A tryptophan lay among the loops of the target site, its broad indole ring surrounded by glycines and charged side chains. The target was a bacterial family 5 glycoside hydrolase, and the binder an 86-residue helical miniprotein.

Target: MRRQIQILLTALLVVLAGGSSMQAWQTAVSIEGDRFLIDGRPTYEGRAPKALGRLMNARMVNATFDDENPATRPEGLDPEVNAARFITAMDEYRAQGILAFTLNLQGGYPGYEGAINSAFEPDGSLKPAYIRRVARVIEAADAKGMVIILGLFYQRQDQILTDEDAVRAATRNAAEWIAQKGYTNVVIEIANEYRHGGFDHPLLKSDAGQIELIELARSVHPKLLVSTSGMGNARFAPMLCEAADFILLHGNGTEPEDYAERIAEVAHYGKPTVFNEDWCFSDDSRGVADAPAKATAAFEHGASWGIMNQIRNQQWPFIFGIGKSDEGQNAKEDFAAYKTLRTLVGMP

Starting binder: MFSAEDQVEIFKEILELLDDYFDKNGIEDRSALMMAKDFVFDVEEGDDMDEEDRLKWFLNLLKRLYGIAEKYGLLDEFLEIVEKYR

Computed backbone of the complex, before any changes:
């Protein structure tokens, strides 16, 4: 009786002290060698043998889109309704074997034309409404066994940050936010194509600067998996291959026959290789759809592949969900790309 | 063969030709045109891409734009633009 009362009081105190976040999250991403694990098991376990440990993904940076510039803000934009449409579509992507989405805290199309699309205030603090919208998407992905590749900085949007100390503060604040929320399904892309001339801050535009920011994020959140991405030519700097937890490539403009060489250039680092951006052509003027061939080339040579639909997902009004083969050429290409991914990874 | 400046100017002229045609004919799907616009933006912003990779990117996009021009009967206009820079 006395021991049973002590056990019951201890169990009650543990429940009360355990807080709200201890059992909330269902999806934990990690890396073992060149493989991604979800909840301690290699991804695609029991599927196609070549898919083991891959992270097939889709670029959905406009799922959290906002534009604070009234001159460029799309008519009828409601950022919360837009994010809700993407969340509703997540099951369609998961059914094709997609395990990850790229989101951004800044920018993306149509962010080049003077839009103000940033989760950061000029001092690097997080905008509450923006980050709450990002949280909704991350939490929906967690519930579905899916990972978020969270990009922090985008060309032509980093100018919102006052100086390089604000860039450092933004990096620290994002990593601290992930840690405080207890998210286990988020990995970081520090900057989109960091050597892009559209970045203003020198800290973002150099290998050394990117390494500093990767290390800063880790110092704040030691379990956080952190990378960045180079230019759209599917190349990655050796110093960053050593510093990053996984390798992010962009395959824009890369022909299917070149993927083997690009992947081989980074394979010896023993880290996962992920394409998290690659074009989905909406007008195949050569009479051949490219996205299936690109997905196949990347997969067959040991990489994960991620689709970017330049029309549906990148042009307002954004369209989420898998394209239908009878909805025009762009939707047909989208359909073919996801069908190819489903086949490559061995989804039922 | 084509300098980075020539690559940009070629694409700007082709984009003007094709955007005008697509506007007049109600053609909404402009993915290849958007990729050429992205190329122009990246080069004008001073990207740090290897020059050989950039040329290959340019030629691959040019091939797609050629196919579009052929599809819509604009090949003579397309070739006239490209020949200015040879």

All structures and outcomes were computed, and none was measured experimentally. Each candidate carried mutations in the binder and was compared with its parent, the best design up to then.

## Candidate 1

According to the prediction, histidine in place of Phe41 made the binder far worse at holding the target. The phenylalanine, in helix 2, had rested against target Tyr112, and the variant had no reliable pose. A smaller, polar ring probably suited that contact poorly.

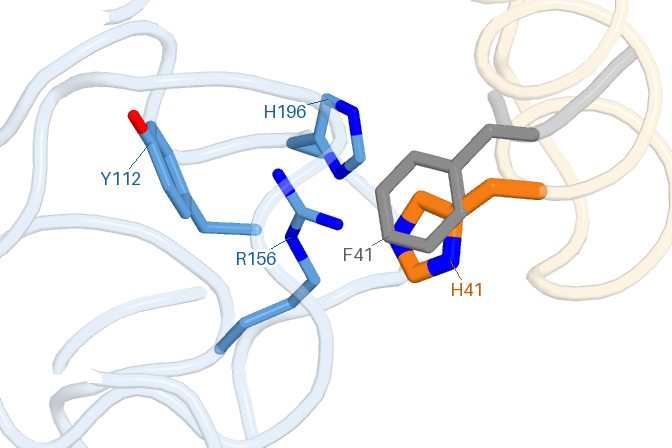
Histidine in place of Phe41 near target Tyr112, Arg156 and His196, with the old side chain gray, the new orange and target residues blue. The close-ups each come from a single predicted structure, whose polar contacts are dashed; some don't hold up in repeat predictions, and the text doesn't count them.

## Candidate 2

With aspartate in place of Ser31, glutamate in place of Asp47 and leucine in place of Asp48, the variant looked like a much worse binder in the model. No dependable pose emerged. Ser31 had hydrogen-bonded to target Ser282, Asp47 had touched target Met231, and Asp48 had formed a salt bridge with target Arg195. Leucine cannot supply that bridge, but any of the mutations could have been responsible.

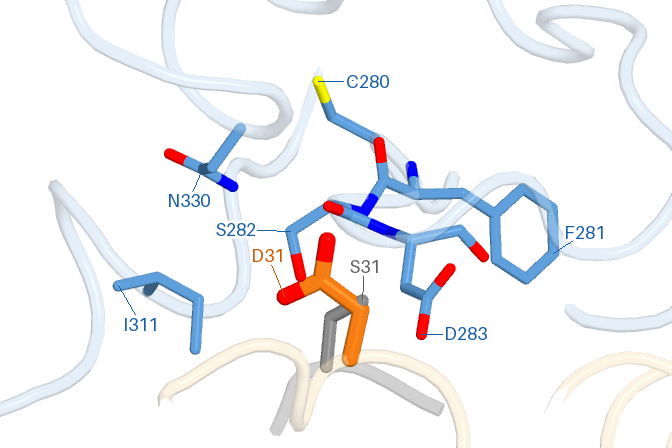
Aspartate in place of Ser31, overlaid on the parent's pose near target Ser282, Asp283 and Ile311.

## Candidate 3

Tyrosine in place of Met34 was evaluated for binding, and the computed call was strongly unfavorable. The methionine had packed against target Gln315, whereas the tyrosine only grazed Gln315 and Tyr109. A rigid ring may have fitted badly, though the contacts hardly explained so large a drop.

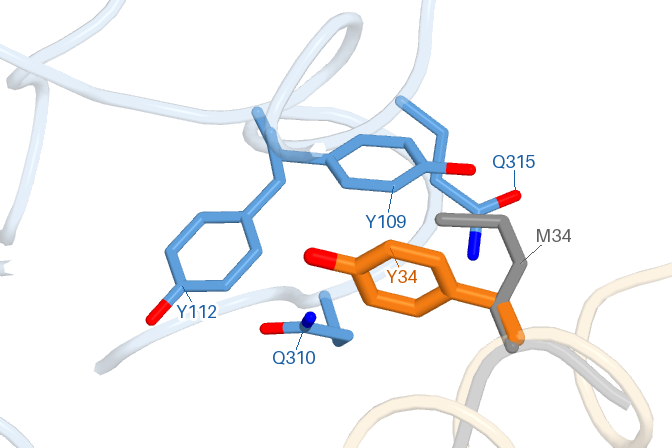
Tyrosine in place of Met34 near target Tyr109 and Gln315, with the parent overlaid on the new pose.

## Candidate 4

Against the parent, histidine in place of Arg64 was predicted to bind more strongly. In helix 3, the arginine had formed a salt bridge with target Asp290 but sat near the likewise positive Arg286. Histidine kept the packing on target Phe281 and hydrogen-bonded to Asp284. A mostly neutral ring plausibly relieved repulsion in this loop of mixed charge. This became the parent.

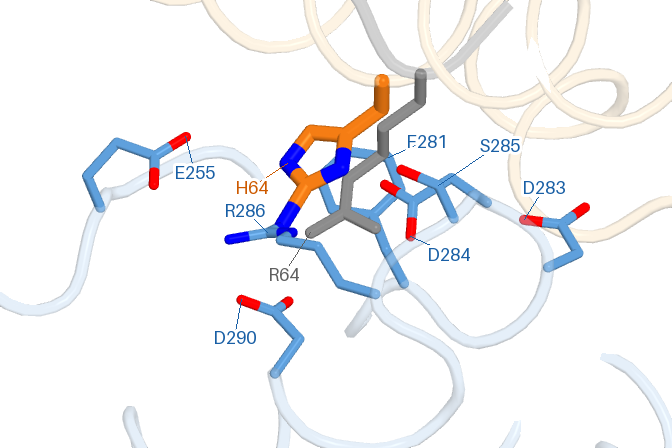
Histidine in place of Arg64 among target Phe281, Asp284, Arg286 and Asp290.

## Candidate 5

With asparagine in place of Asp29, lysine in place of Leu33 and histidine in place of Asn60, the modelled complex was likely about as tight as the parent's. Asn29 hydrogen-bonded to target Gln315, and position 33 stayed off the interface. His60 reached target Gly253, Glu255 and Trp279, yet the added contacts brought no net gain, and the parent was kept.

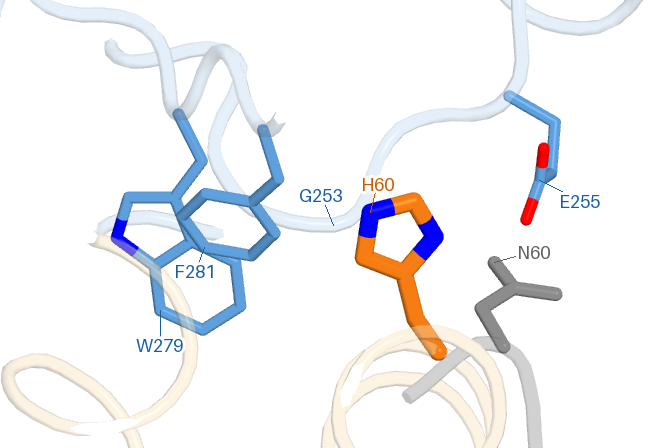
Histidine in place of Asn60 near target Gly253, Glu255 and Trp279.

## Candidate 6

Asparagine in place of Asp42 left the binder no better or worse at holding the target, by prediction. The amide kept the packing on target His196 and added hydrogen bonds to it and to the Gly197 backbone. Small packing losses elsewhere may have offset these. The mutation was not retained here.

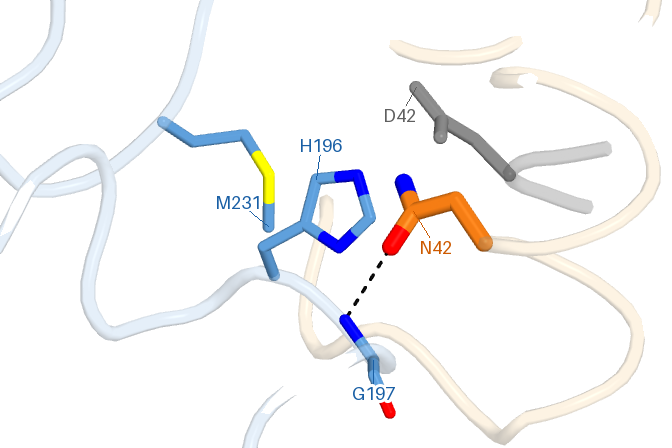
Asparagine in place of Asp42 beside target His196 and Gly197.

## Candidate 7

The variant with asparagine in place of Asp42, methionine in place of Trp57 and tyrosine in place of Leu61 looked like a better binder computationally. Trp57 had rested on target Gly253, while flexible Met57 lay along Gly232, Asn233 and Asn252. Leu61 had scarcely reached the target, but Tyr61 packed on its Trp279. Since Asn42 alone had been neutral, the helix 3 pair probably mattered more, though their shares were unresolved. All three mutations were carried forward.

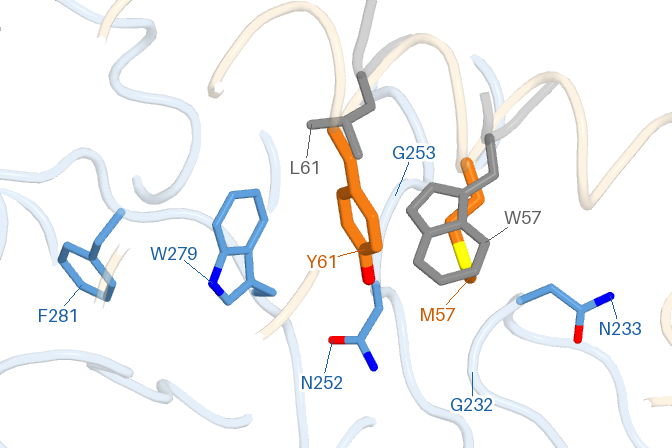
Methionine in place of Trp57 and tyrosine in place of Leu61 near target Asn233, Asn252 and Trp279.

## Candidate 8

For phenylalanine in place of Met34, glutamate in place of Met57 and histidine in place of Tyr61, the predicted effect on binding was very unfavorable. The model could not place the binder with confidence. The old side chains had packed on target Pro110, the Gly232 loop and Trp279, respectively. Another ring at 34, or a charge buried at 57, was a plausible cause.

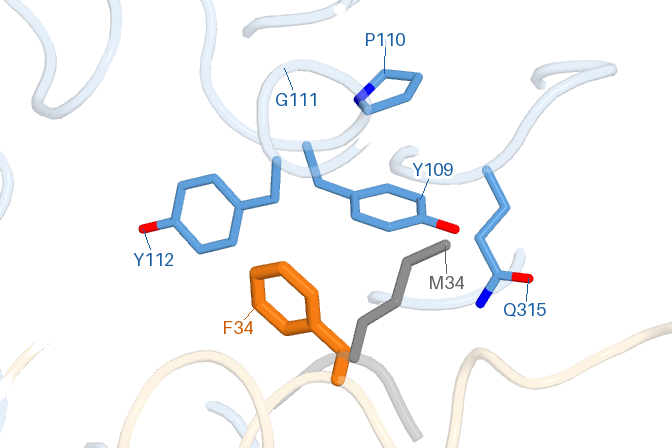
Phenylalanine in place of Met34 near target Pro110 and Gly111.

## Candidate 9

Isoleucine in place of Met49 was computed to be equivalent to the parent. This loop residue lost its contact with target Asn233 but kept the one with Met231, suggesting that either hydrophobic side chain would serve. Methionine stayed.

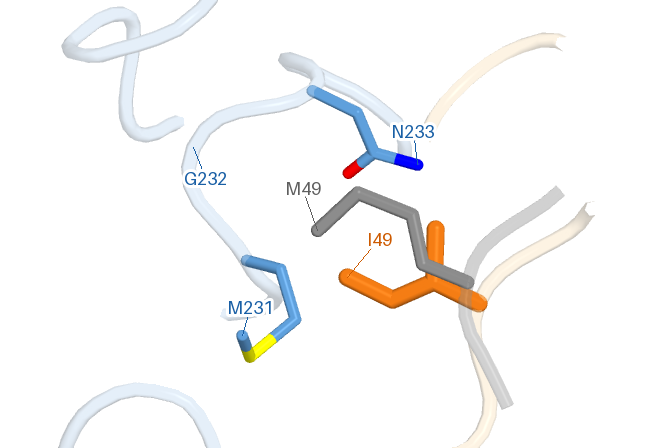
Isoleucine in place of Met49 near target Met231 and Asn233.

## Candidate 10

With lysine in place of Glu9, alanine in place of Asp47 and tyrosine in place of Asn60, the predicted complex was likely tighter. Position 9 made no lasting contact, and Ala47 settled against target Met231. Asn60 had reached only target Gly253 and Glu255. Tyr60 also covered Thr254 and Trp279 and hydrogen-bonded to Asp290 and Lys294. A long ring with a polar tip seemed the likeliest contributor, although it was not tested alone. This became the parent.

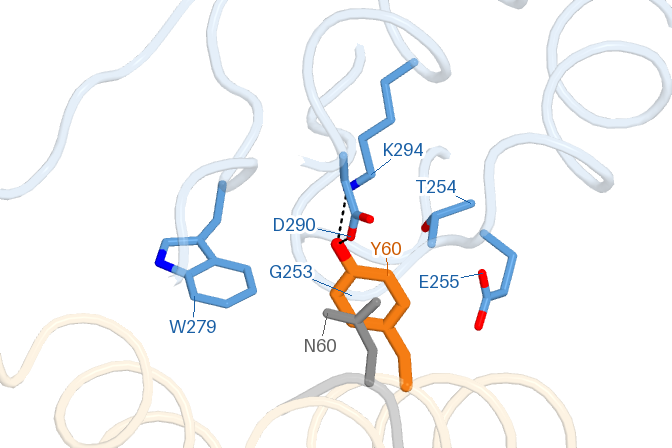
Tyrosine in place of Asn60 among target Glu255, Trp279, Asp290 and Lys294.

## Candidate 11

According to the prediction, tyrosine in place of Ser31, threonine in place of His64 and leucine in place of Gly67 weakened the binder's hold. Tyr31 touched more of the target than serine had, including Pro110 and Trp279. However, Thr64 lost the hydrogen bonds to target Asp284 and Asp290, and Leu67 lost glycine's backbone bonds to Ser285. Those losses may have outweighed the packing.

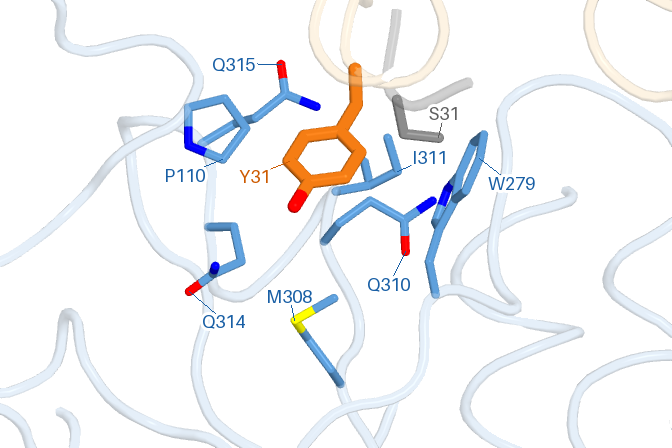
Tyrosine in place of Ser31 near target Pro110, Trp279, Gln310 and Gln315.

## Candidate 12

The variant with tyrosine in place of Asp53 looked like a far worse binder in the calculation. The aspartate had hydrogen-bonded to target Asn233 and formed salt bridges with Arg235 and Arg262. Without it no trustworthy pose was found, suggesting that this basic patch needed a compact, negative partner.

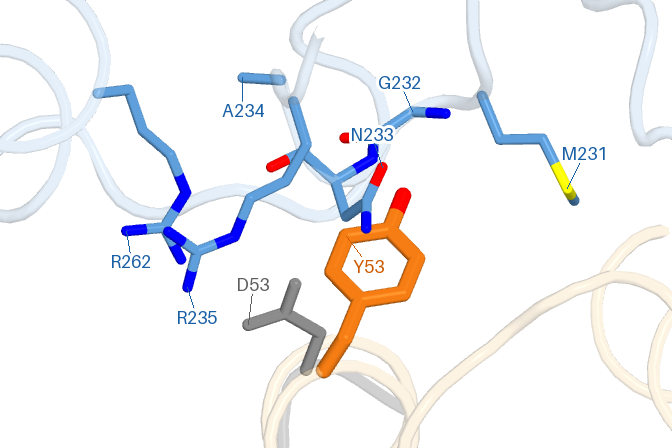
Tyrosine in place of Asp53, overlaid on the parent's pose near target Asn233, Arg235 and Arg262.

## Candidate 13

Histidine in place of Phe41, serine in place of Asn42 and isoleucine in place of Ala47 drew a strongly unfavorable binding prediction. Phe41 had covered target Arg156 and His196 through Gly198, whereas histidine merely brushed Arg156. Ser42 lost the hydrogen bond to target His196, and Ile47 still touched Met231. Given candidate 1, His41 was the leading suspect.

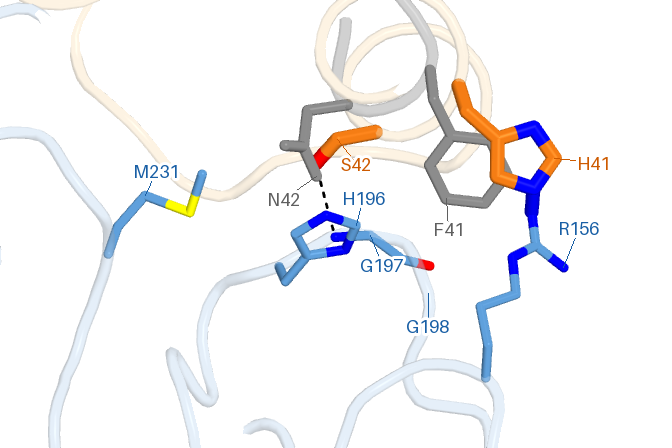
Serine in place of Asn42 and histidine in place of Phe41 near target Arg156, His196 and Gly197.

## Candidate 14

Compared with the parent, threonine in place of Asp29, arginine in place of Lys56 and aspartate in place of Tyr60 gave much weaker predicted binding. The pose shifted, and Thr29 made little contact. Arg56 paired with target Glu265, where lysine had paired with Asp258. Asp60 gained a salt bridge to target Arg262 but approached the negative Asp258 and left Trp279. The new charge pairs apparently could not replace the ring's packing.

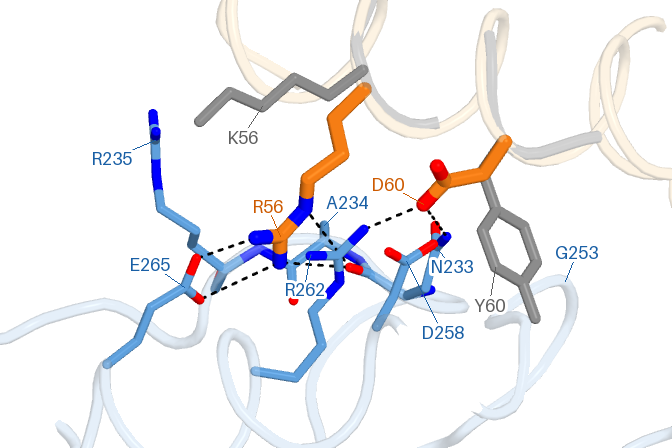
Aspartate in place of Tyr60 and arginine in place of Lys56 near target Asp258, Arg262 and Glu265, with the parent overlaid on the new pose.

## Candidate 15

With proline in place of Asn42, serine in place of Glu45 and glutamate in place of His64, the computed complex was likely much looser. Pro42 lost asparagine's hydrogen bonds and may have distorted helix 2, while Ser45 still touched target Gly197. Glu64 formed a salt bridge with target Arg286, but sat near Asp283 and gave up histidine's bonds to Asp284 and Asp290. Their separate effects were unresolved.

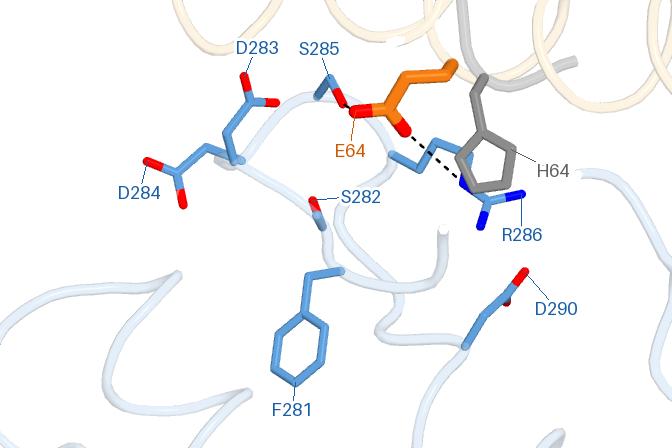
Glutamate in place of His64 among target Asp283, Asp284, Arg286 and Asp290.

## Candidate 16

Aspartate in place of Met34 was predicted to leave the binder's hold about unchanged, and it was not adopted. The contact with target Gln315 disappeared at no evident cost, so the earlier trouble with tyrosine probably reflected bulk more than the loss of methionine.

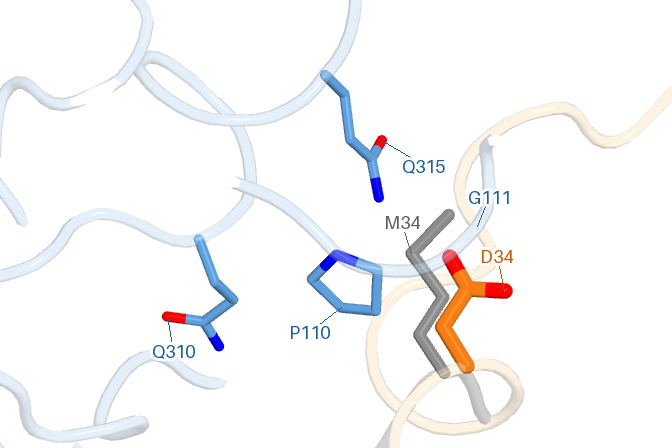
Aspartate in place of Met34 near target Pro110 and Gln315.

## Candidate 17

The variant with methionine in place of Phe41, tyrosine in place of Asp53 and leucine in place of Tyr72 looked far worse in modelled binding. The pose moved, and Met41 kept only target Gly197. Tyr53 packed on target Gly232, Asn233 and Asn252 but lacked the salt bridges, while position 72 remained off the interface. Tyr53 had already been very costly alone.

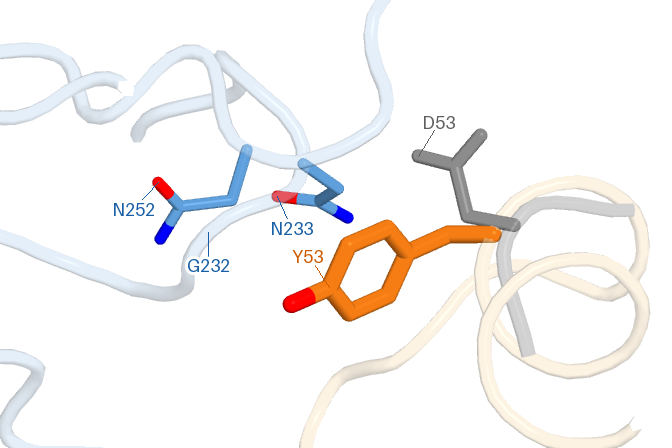
Tyrosine in place of Asp53 near target Gly232, Asn233 and Asn252, with the parent overlaid on the new pose.

## What the predictions favored

Candidate 10 was the best design, predicted to bind far better than the start. It carried Lys9, Asn42, Ala47, Met57, Tyr60, Tyr61 and His64.

Final binder: MFSAEDQVKIFKEILELLDDYFDKNGIEDRSALMMAKDFVFNVEEGADMDEEDRLKMFLYYLKHLYGIAEKYGLLDEFLEIVEKYR

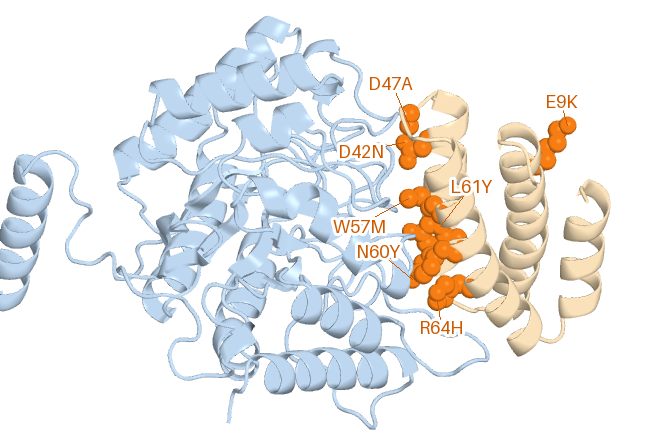
The final complex, with the target pale blue, the binder pale orange and side chains that differ from the start as orange spheres.

The predictions favored a binder with phenylalanine at 41, over the target's His196 loop, and aspartate at 53, facing target Arg235 and Arg262. At 64 they favored histidine, which hydrogen-bonded to both acidic and basic neighbors. With less certainty, because these mutations came in groups, they favored tyrosines at 60 and 61 against target Trp279 and a flexible methionine at 57. Glycine at 67 probably let the backbone approach target Ser285.

Binder positions 42 and 49 tolerated conservative swaps, and 34 tolerated aspartate. The changes to avoid were an aromatic ring at 34, histidine at 41 and tyrosine at 53. Charged side chains at 57, 60 or 64 also appeared only in designs predicted to bind more weakly, even where they formed a salt bridge.